Biochemist: A tryptophan sits amid the target site, on a helix that also offers leucines and a second tryptophan, with charged residues around them. The target is a Chloroflexota polymerase beta nucleotidyltransferase domain-containing protein, and its partner is an 83-residue minibinder.

Target: MSHHISPEQLARYRETHRKRREARARALAARREQAWAEARKAARLLKEEFGAQRVVLFGSLVREGGRFFDERSDIDLAVWGMGWRDLLRAWSRLNASPFTFAFDVMLIEDARPSLRERIEHEGVNL

Starting binder: MRRERRRELLRRALEKLEGLKDIIDSDEYNEFYSDVEEVFRPVERSGGSDPARAERLLRKINRVVDQVIERVEEEAEEEEEER

In silico complex, binder last:
């Protein structure tokens, strides 16, 4: 029966949890970096092979430094200049090897006005 | 069961495209059909290792197919009105 934790046990507990928090933060940062790298590759593909004139990254990866970006999150791209007839093929390319994240591609013409304003204000040109 | 769910989502997407056979030419229809199948092929192979990602992709393809169908139908209606 023990209702007390020694100072040494408490210090060890605190250090263990600090190290775990730091490791988790590094893992989350690495995941966000990987998502940005894939988003840039996706933008290049869309411009070079599908006629996109402009590609903007938006959504959870961008908002608040990616704080809410997790393994269930999509990489959200808004696209100018690509025709709707190419959407299926472009989407299939972005959601197959070598890409490992799920992409959500939106033609800017399909965005409601409020969403379009958010994309223009908060999005990042790729 | 998850495999059956994924095949059902694929079937739904292909069934939606089949409605376009009489509206667009056969070469364009075959291209859309092939594009849908190519999206599902790697998902079907890797769905066991990342089933959550596979399901998200299948739901998105159905949304994209809906958008394509809507655009095709709008163009067909516009062509009839121009006559």
């Amino acid at each position: 029966m023990s209702h007390h934790i020694s100072p040494e046990q408490l210090a060890r507990y605190r250090e263990t949890h600090r190290k775990r928090r730091e490791a988790r933060a590094r893992a989350l940062a690495a995941r966000r970096e990987q998502a940005w790298a894939e988003a840039r590759k996706a933008a290049r593909l869309l411009k070079e092979e599908f006629g996109a004139q402009r590609v903007v990254l938006f959504g959870s990866l961008v908002r608040e430094g990616g704080r809410f970006f997790d393994e269930r999150s999509d990489i959200d791209l808004a696209v100018w200049g690509m025709g709707w007839r190419d959407l299926l093929r472009a989407w299939s390319r972005l959601n197959a090897s070598p890409f490992t994240f799920a992409f959500d591609v939106m033609l800017i013409e399909d965005a409601r006005p409020s969403l379009r304003e958010r994309i223009e204000h908060e999005g990042v040109n790729l | 069961m998850r495999r059956e769910r994924r095949r059902e989502l694929l079937r739904r997407a292909l069934e939606k495209l089949e409605g376009l056979k009489d509206i667009i030419d056969s070469d364009e229809y075959n291209e859309f059909y092939s594009d849908v199948e190519e999206v599902f092929r790697p998902v079907e192979r890797s769905g066991g290792s990342d089933p959550a990602r596979a399901e998200r992709l299948l739901r998105k393809i159905n949304r994209v197919v809906d958008q394509v169908i809507e655009r095709v139908e709008e163009e067909a209606e516009e062509e009839e009105e121009e006559r």

Structural biologist: All the structures and binding outcomes here are computed, not measured. Each step is compared with the parent, the best design up to then.

Biochemist: Binder Asp35, on helix 2, touches target Leu88 and forms a salt bridge with Arg89. Does Asp35→Trp make the binder stickier?

Structural biologist: No, it is predicted to be far less sticky. No reliable pose emerges; the large ring may not fit here.

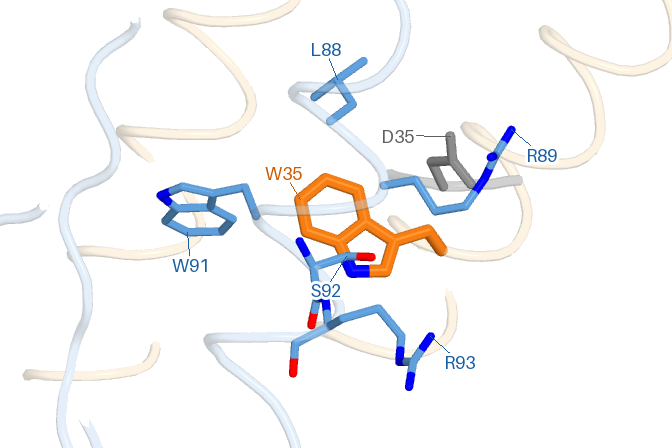
Asp35→Trp laid onto the parent's pose near target Leu88 and Arg89, with the old side chain gray, the new orange and target residues blue. Each close-up shows one of several predicted models, with close polar atoms joined by dashes; the text counts only contacts that most of the models share.

Biochemist: On binder helix 3, Val68 touches target Leu88, while Glu75 contacts Trp84 and pairs with Arg85. Is Val68→Tyr with Glu75→Trp a gain or a loss?

Structural biologist: A predicted loss, with the binder's placement uncertain. Crowding or the missing charge could be responsible.

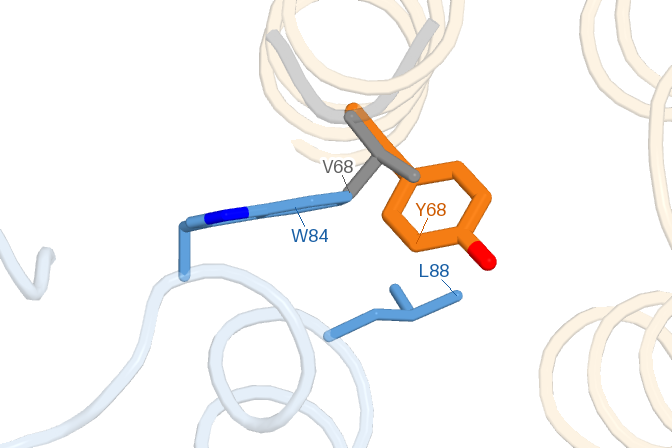
Val68→Tyr near target Trp84 and Leu88.

Biochemist: Binder Gln67, on helix 3, grazes target Leu87 and Asp110. Is Gln67→Leu an improvement or a regression?

Structural biologist: A predicted improvement, making it the new parent. Leu67 rests against Asp110, binder Glu38 gains a backbone hydrogen bond with target Ser92, and binder Lys60 packs against target Asp104. Leucine favors helices and may settle this edge more snugly.

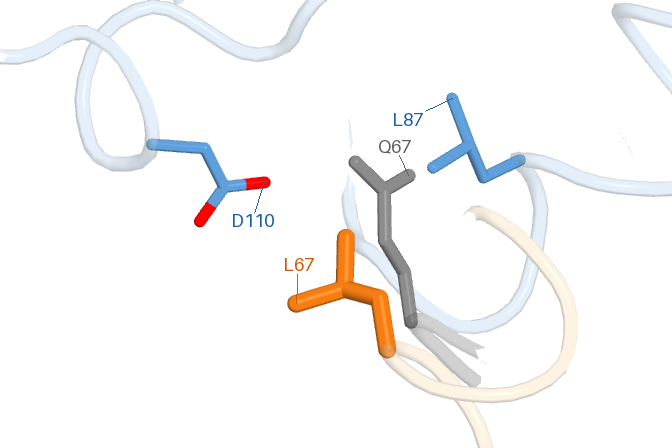
Gln67→Leu beside target Leu87 and Asp110.

Biochemist: Can I order Leu67→Ala, trimming that contact with target Asp110, without losing binding?

Structural biologist: No, predicted binding drops. Ala67 makes no lasting contact, and the Glu38 bond disappears. Alanine also favors helices, so leucine's reach probably matters.

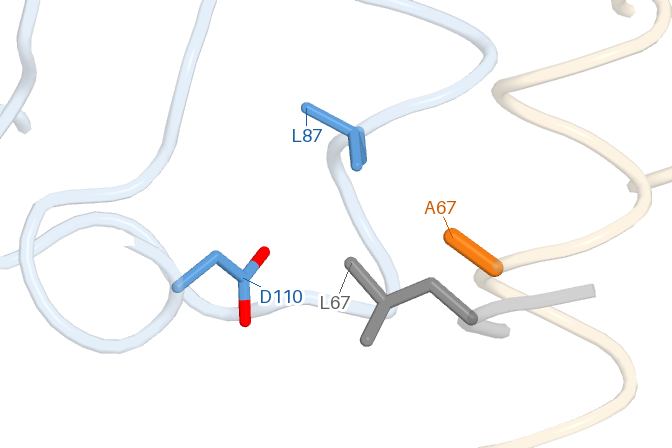
Leu67→Ala beside target Leu87 and Asp110.

Biochemist: On binder helix 3, Val64 touches target Leu87, Leu88 and Trp91, while Glu79 has no steady partner. Does Val64→Ile with Glu79→Arg give a better binder?

Structural biologist: No, a far poorer one in the prediction. Ile64 keeps those neighbors, Arg79 finds none, and the Glu38 bond is lost. This step cannot apportion the blame.

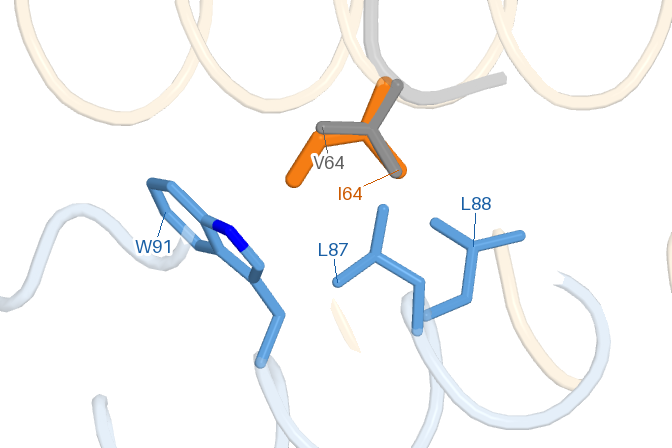
Val64→Ile among target Leu87, Leu88 and Trp91.

Biochemist: In this parent, binder Asp35 rests on target Leu88 and Arg89. Does Asp35→Ile make it stickier?

Structural biologist: No, about equally sticky as modelled, so the parent stays. Ile35 keeps only Arg89, which gains a salt bridge to binder Glu31. The acid seems dispensable, suggesting that tryptophan's trouble is bulk.

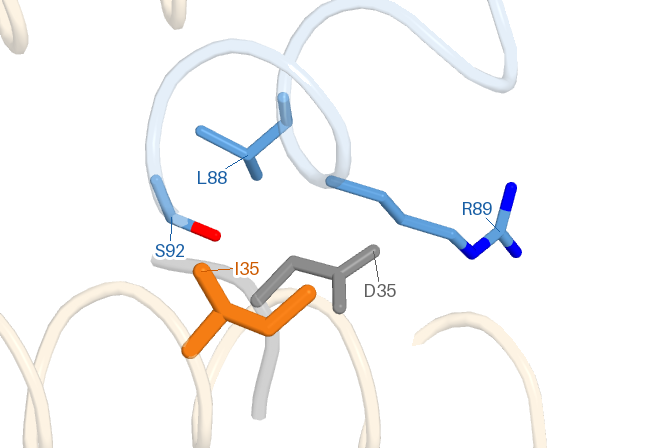
Asp35→Ile near target Leu88, Arg89 and Ser92.

Biochemist: Would Val64→Ile alone, against target Leu87, Leu88 and Trp91, be a gain or a loss?

Structural biologist: A predicted loss, though smaller than with Glu79→Arg included. Those contacts persist, but helix 2 contacts rearrange, with binder Val39 leaving Trp91. The extra carbon may overfill a snug spot.

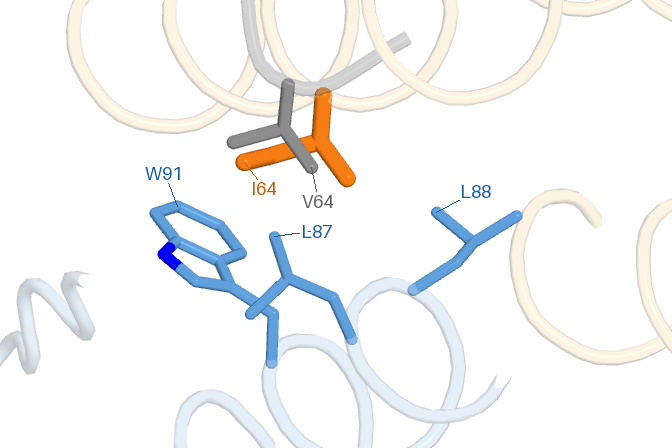
Val64→Ile against target Leu87, Leu88 and Trp91.

Biochemist: Binder Glu28, on helix 2, pairs with target Arg85, and binder Arg53, on helix 3, touches Ala102. Is Glu28→Asp with Arg53→Glu an improvement or a regression?

Structural biologist: A large predicted regression, without a dependable pose. Shortening one side chain or reversing the other's charge could each explain it.

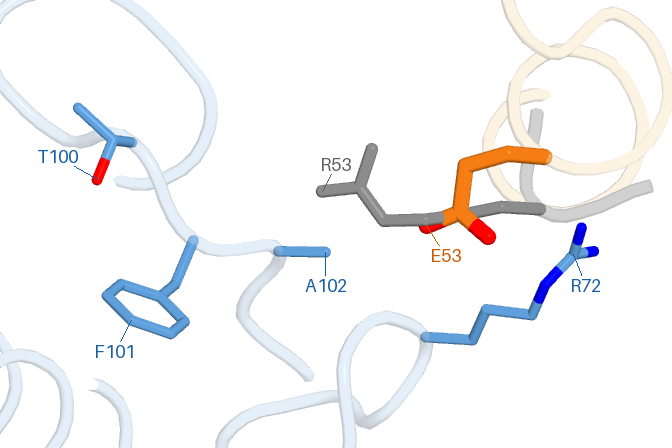
Arg53→Glu near target Thr100, Phe101 and Ala102.

Biochemist: Binder Arg71, on helix 3, lies against target Trp84 and forms a salt bridge with Asp110. Can I safely order Arg71→Leu?

Structural biologist: No, predicted binding falls sharply, and the pose becomes uncertain. Leucine could plausibly touch the ring but cannot pair with the acid.

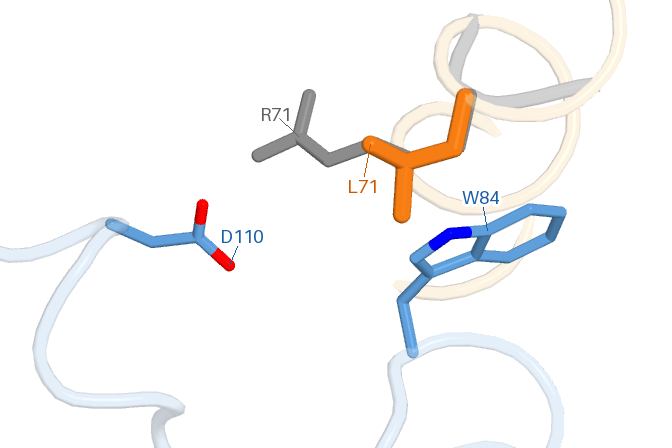
Arg71→Leu laid onto the parent's pose by target Trp84 and Asp110.

Biochemist: On binder helix 2, Val36 brushes target Leu88 and Pro42 touches Ala96. Does Val36→Asn with Pro42→Asp give a better binder?

Structural biologist: No, the modelled binder is far poorer, with no convincing placement. Both mutations put polar groups by nonpolar surfaces, and replacing proline may alter the helix; their effects are inseparable here.

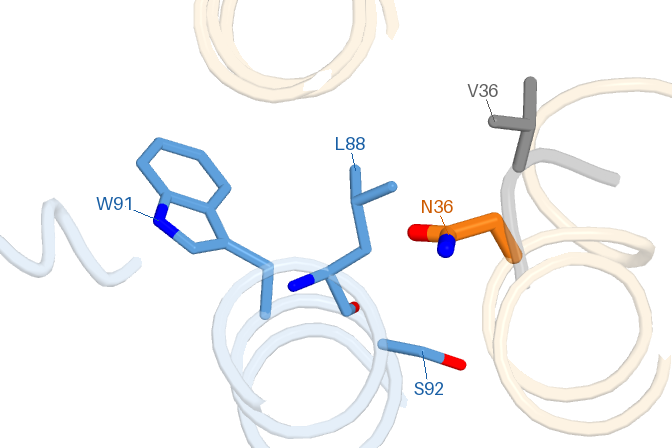
Val36→Asn laid onto the parent's pose near target Leu88, Trp91 and Ser92.

Biochemist: Back at binder Arg71, contacting target Trp84 and Asp110, does Arg71→Val make it stickier?

Structural biologist: No, far less sticky by prediction, again without a reliable pose. Like leucine, valine lacks the length and charge that this spot appears to need.

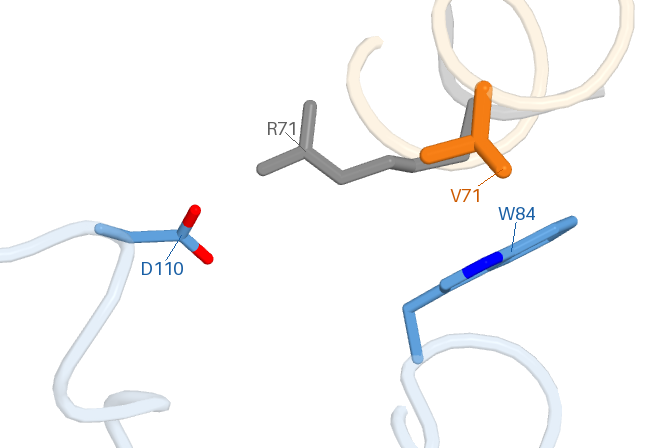
Arg71→Val laid onto the parent's pose by target Trp84 and Asp110.

Biochemist: On binder helix 3, Ile61 touches target Trp91 and Leu67 touches Asp110. Is Ile61→Leu with Leu67→Met a gain or a loss?

Structural biologist: A predicted loss. Leu61 keeps Trp91, Met67 shifts to Leu87, and binder Phe40 meets Trp91 as Val39 leaves it. Either change of shape might disturb the fit.

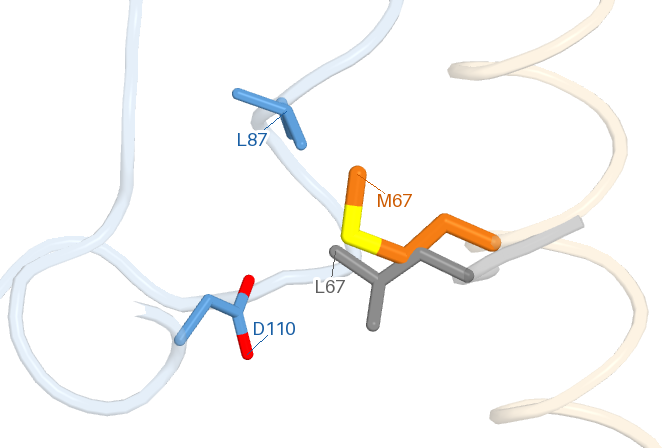
Leu67→Met near target Leu87 and Asp110.

Biochemist: Binder Lys60, on helix 3, lies against target Trp91 and pairs with both Asp74 and Asp104. Is Lys60→His an improvement or a regression?

Structural biologist: A large predicted regression, leaving the pose unresolved. Histidine is shorter and mostly neutral, so it probably cannot serve both acids.

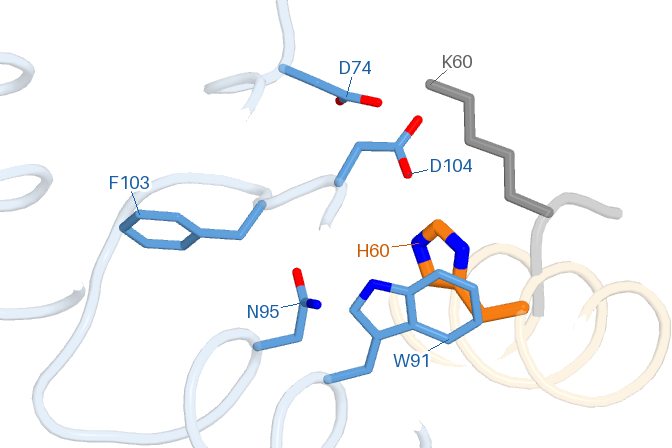
Lys60→His among target Asp74, Trp91 and Asp104.

Biochemist: Binder Phe32, on helix 2, skims target Trp84, Arg85 and Leu88, while Arg71 contacts Trp84 and Asp110. Can I order Phe32→Tyr with Arg71→Lys without losing binding?

Structural biologist: Yes, predicted binding improves greatly, and this becomes the parent. Lys71 preserves both contacts, consistent with needing a long, positive side chain. Tyr32 only skims Trp84 and Arg85, and binder Glu28 loses its salt bridge. The contacts don't explain the gain, and neither mutation can take sole credit.

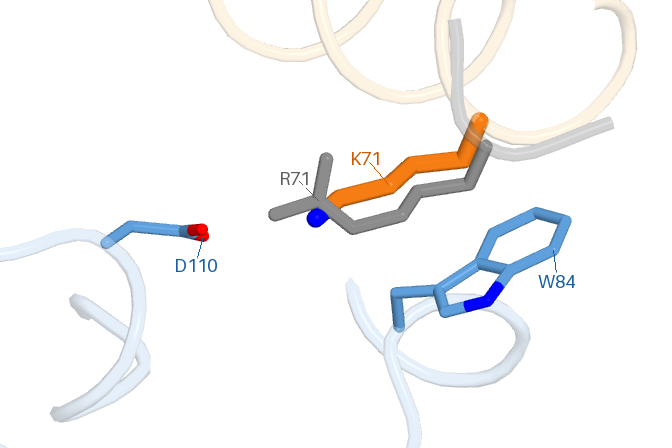
Arg71→Lys beside target Trp84 and Asp110.

Biochemist: Binder Arg56, on helix 3, pairs with target Asp74 and hydrogen-bonds to Arg72's backbone. Does Arg56→Tyr give a better binder?

Structural biologist: No, it is expected to be far poorer. Tyr56 touches and hydrogen-bonds to Asp74, but the salt bridge and backbone bond vanish. A neutral hydroxyl seems a weak substitute beside this acidic loop residue.

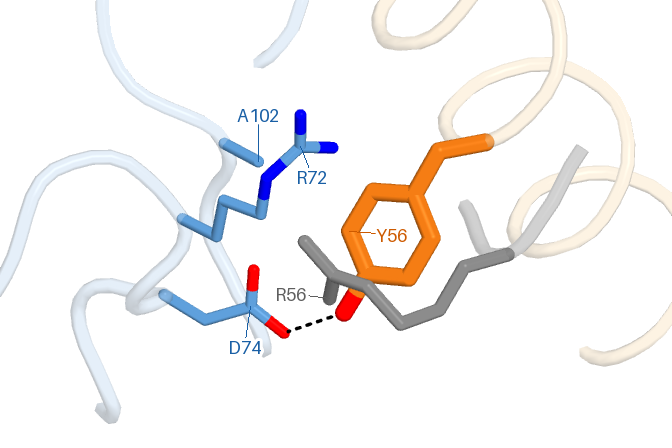
Arg56→Tyr near target Arg72 and Asp74.

Biochemist: Binder Val39, on helix 2, sits against target Trp91 and Ser92. Does Val39→Ala make it stickier?

Structural biologist: No, the prediction is far less sticky. Ala39 keeps Trp91 but loses Ser92, probably leaving a gap that new contacts elsewhere cannot offset.

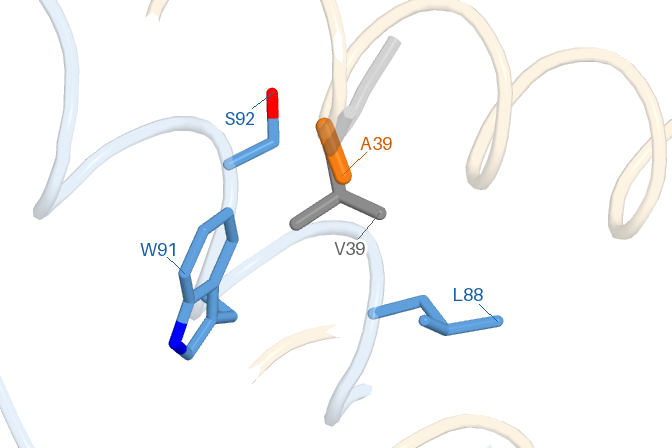
Val39→Ala near target Trp91 and Ser92.

Biochemist: Binder Val72, on helix 3, touches target Trp84. Would Val72→Ala be a gain or a loss?

Structural biologist: A predicted loss. Ala72 still reaches the ring but presumably covers less of it, and binder Val39 slips off Trp91.

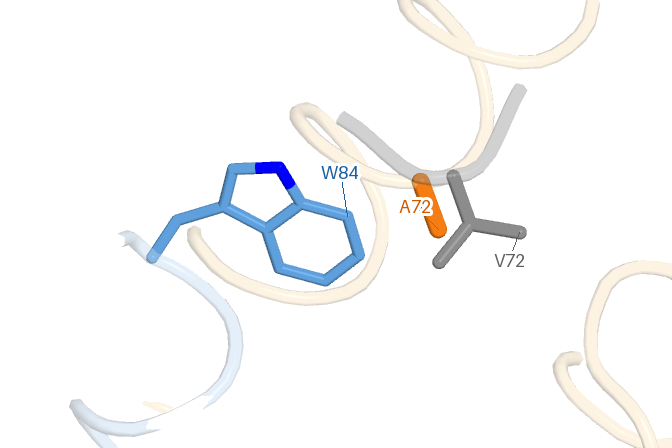
Val72→Ala beside target Trp84.

Biochemist: Binder Val43, on helix 2, only brushes target Asn95. Is Val43→Ile an improvement or a regression?

Structural biologist: A predicted regression. Ile43 finds no steady partner, binder Pro42 leaves target Ala96, and the Glu38 bond goes. The added bulk may nudge the helix away.

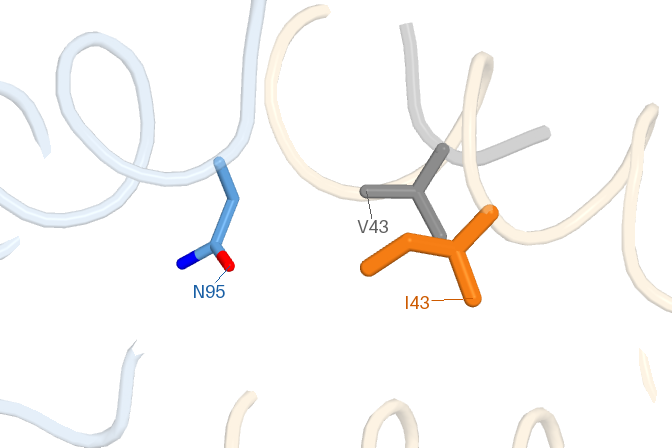
Val43→Ile near target Asn95.

Biochemist: Which design comes out best overall?

Structural biologist: The one carrying Phe32→Tyr, Gln67→Leu and Arg71→Lys. It is predicted to bind far better than the start, with a confidently modelled interface.

Final binder: MRRERRRELLRRALEKLEGLKDIIDSDEYNEYYSDVEEVFRPVERSGGSDPARAERLLRKINRVVDLVIEKVEEEAEEEEEER

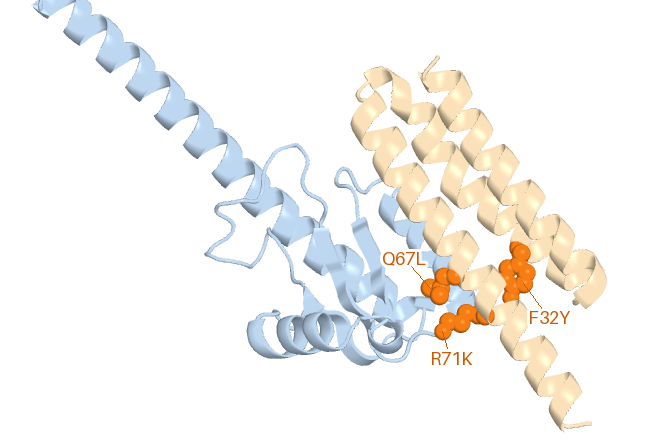
The final complex, with the target pale blue, the binder pale orange and side chains differing from the start as orange spheres.

Biochemist: What does this target want from a binder?

Structural biologist: The predictions favor closely fitted nonpolar side chains over target Trp84, Leu87, Leu88 and Trp91. Binder Val39, Leu57, Ile61, Val64, Val68 and Val72 supply these, with Leu67 preferred at the edge. Around them, the models favor long, positive side chains: binder Arg56 and Lys60 for target Asp74, Lys60 also for Asp104, and Lys71 for Asp110, its gain seen only together with Tyr32. Binder Asp35 and Glu75 pair with target Arg89 and Arg85, although position 35 tolerates isoleucine in an earlier parent.

The predictions argue against removing those positive charges, shrinking binder positions 39, 67 or 72 to alanine, enlarging the valines at 43 or 64, or placing tryptophan at 35.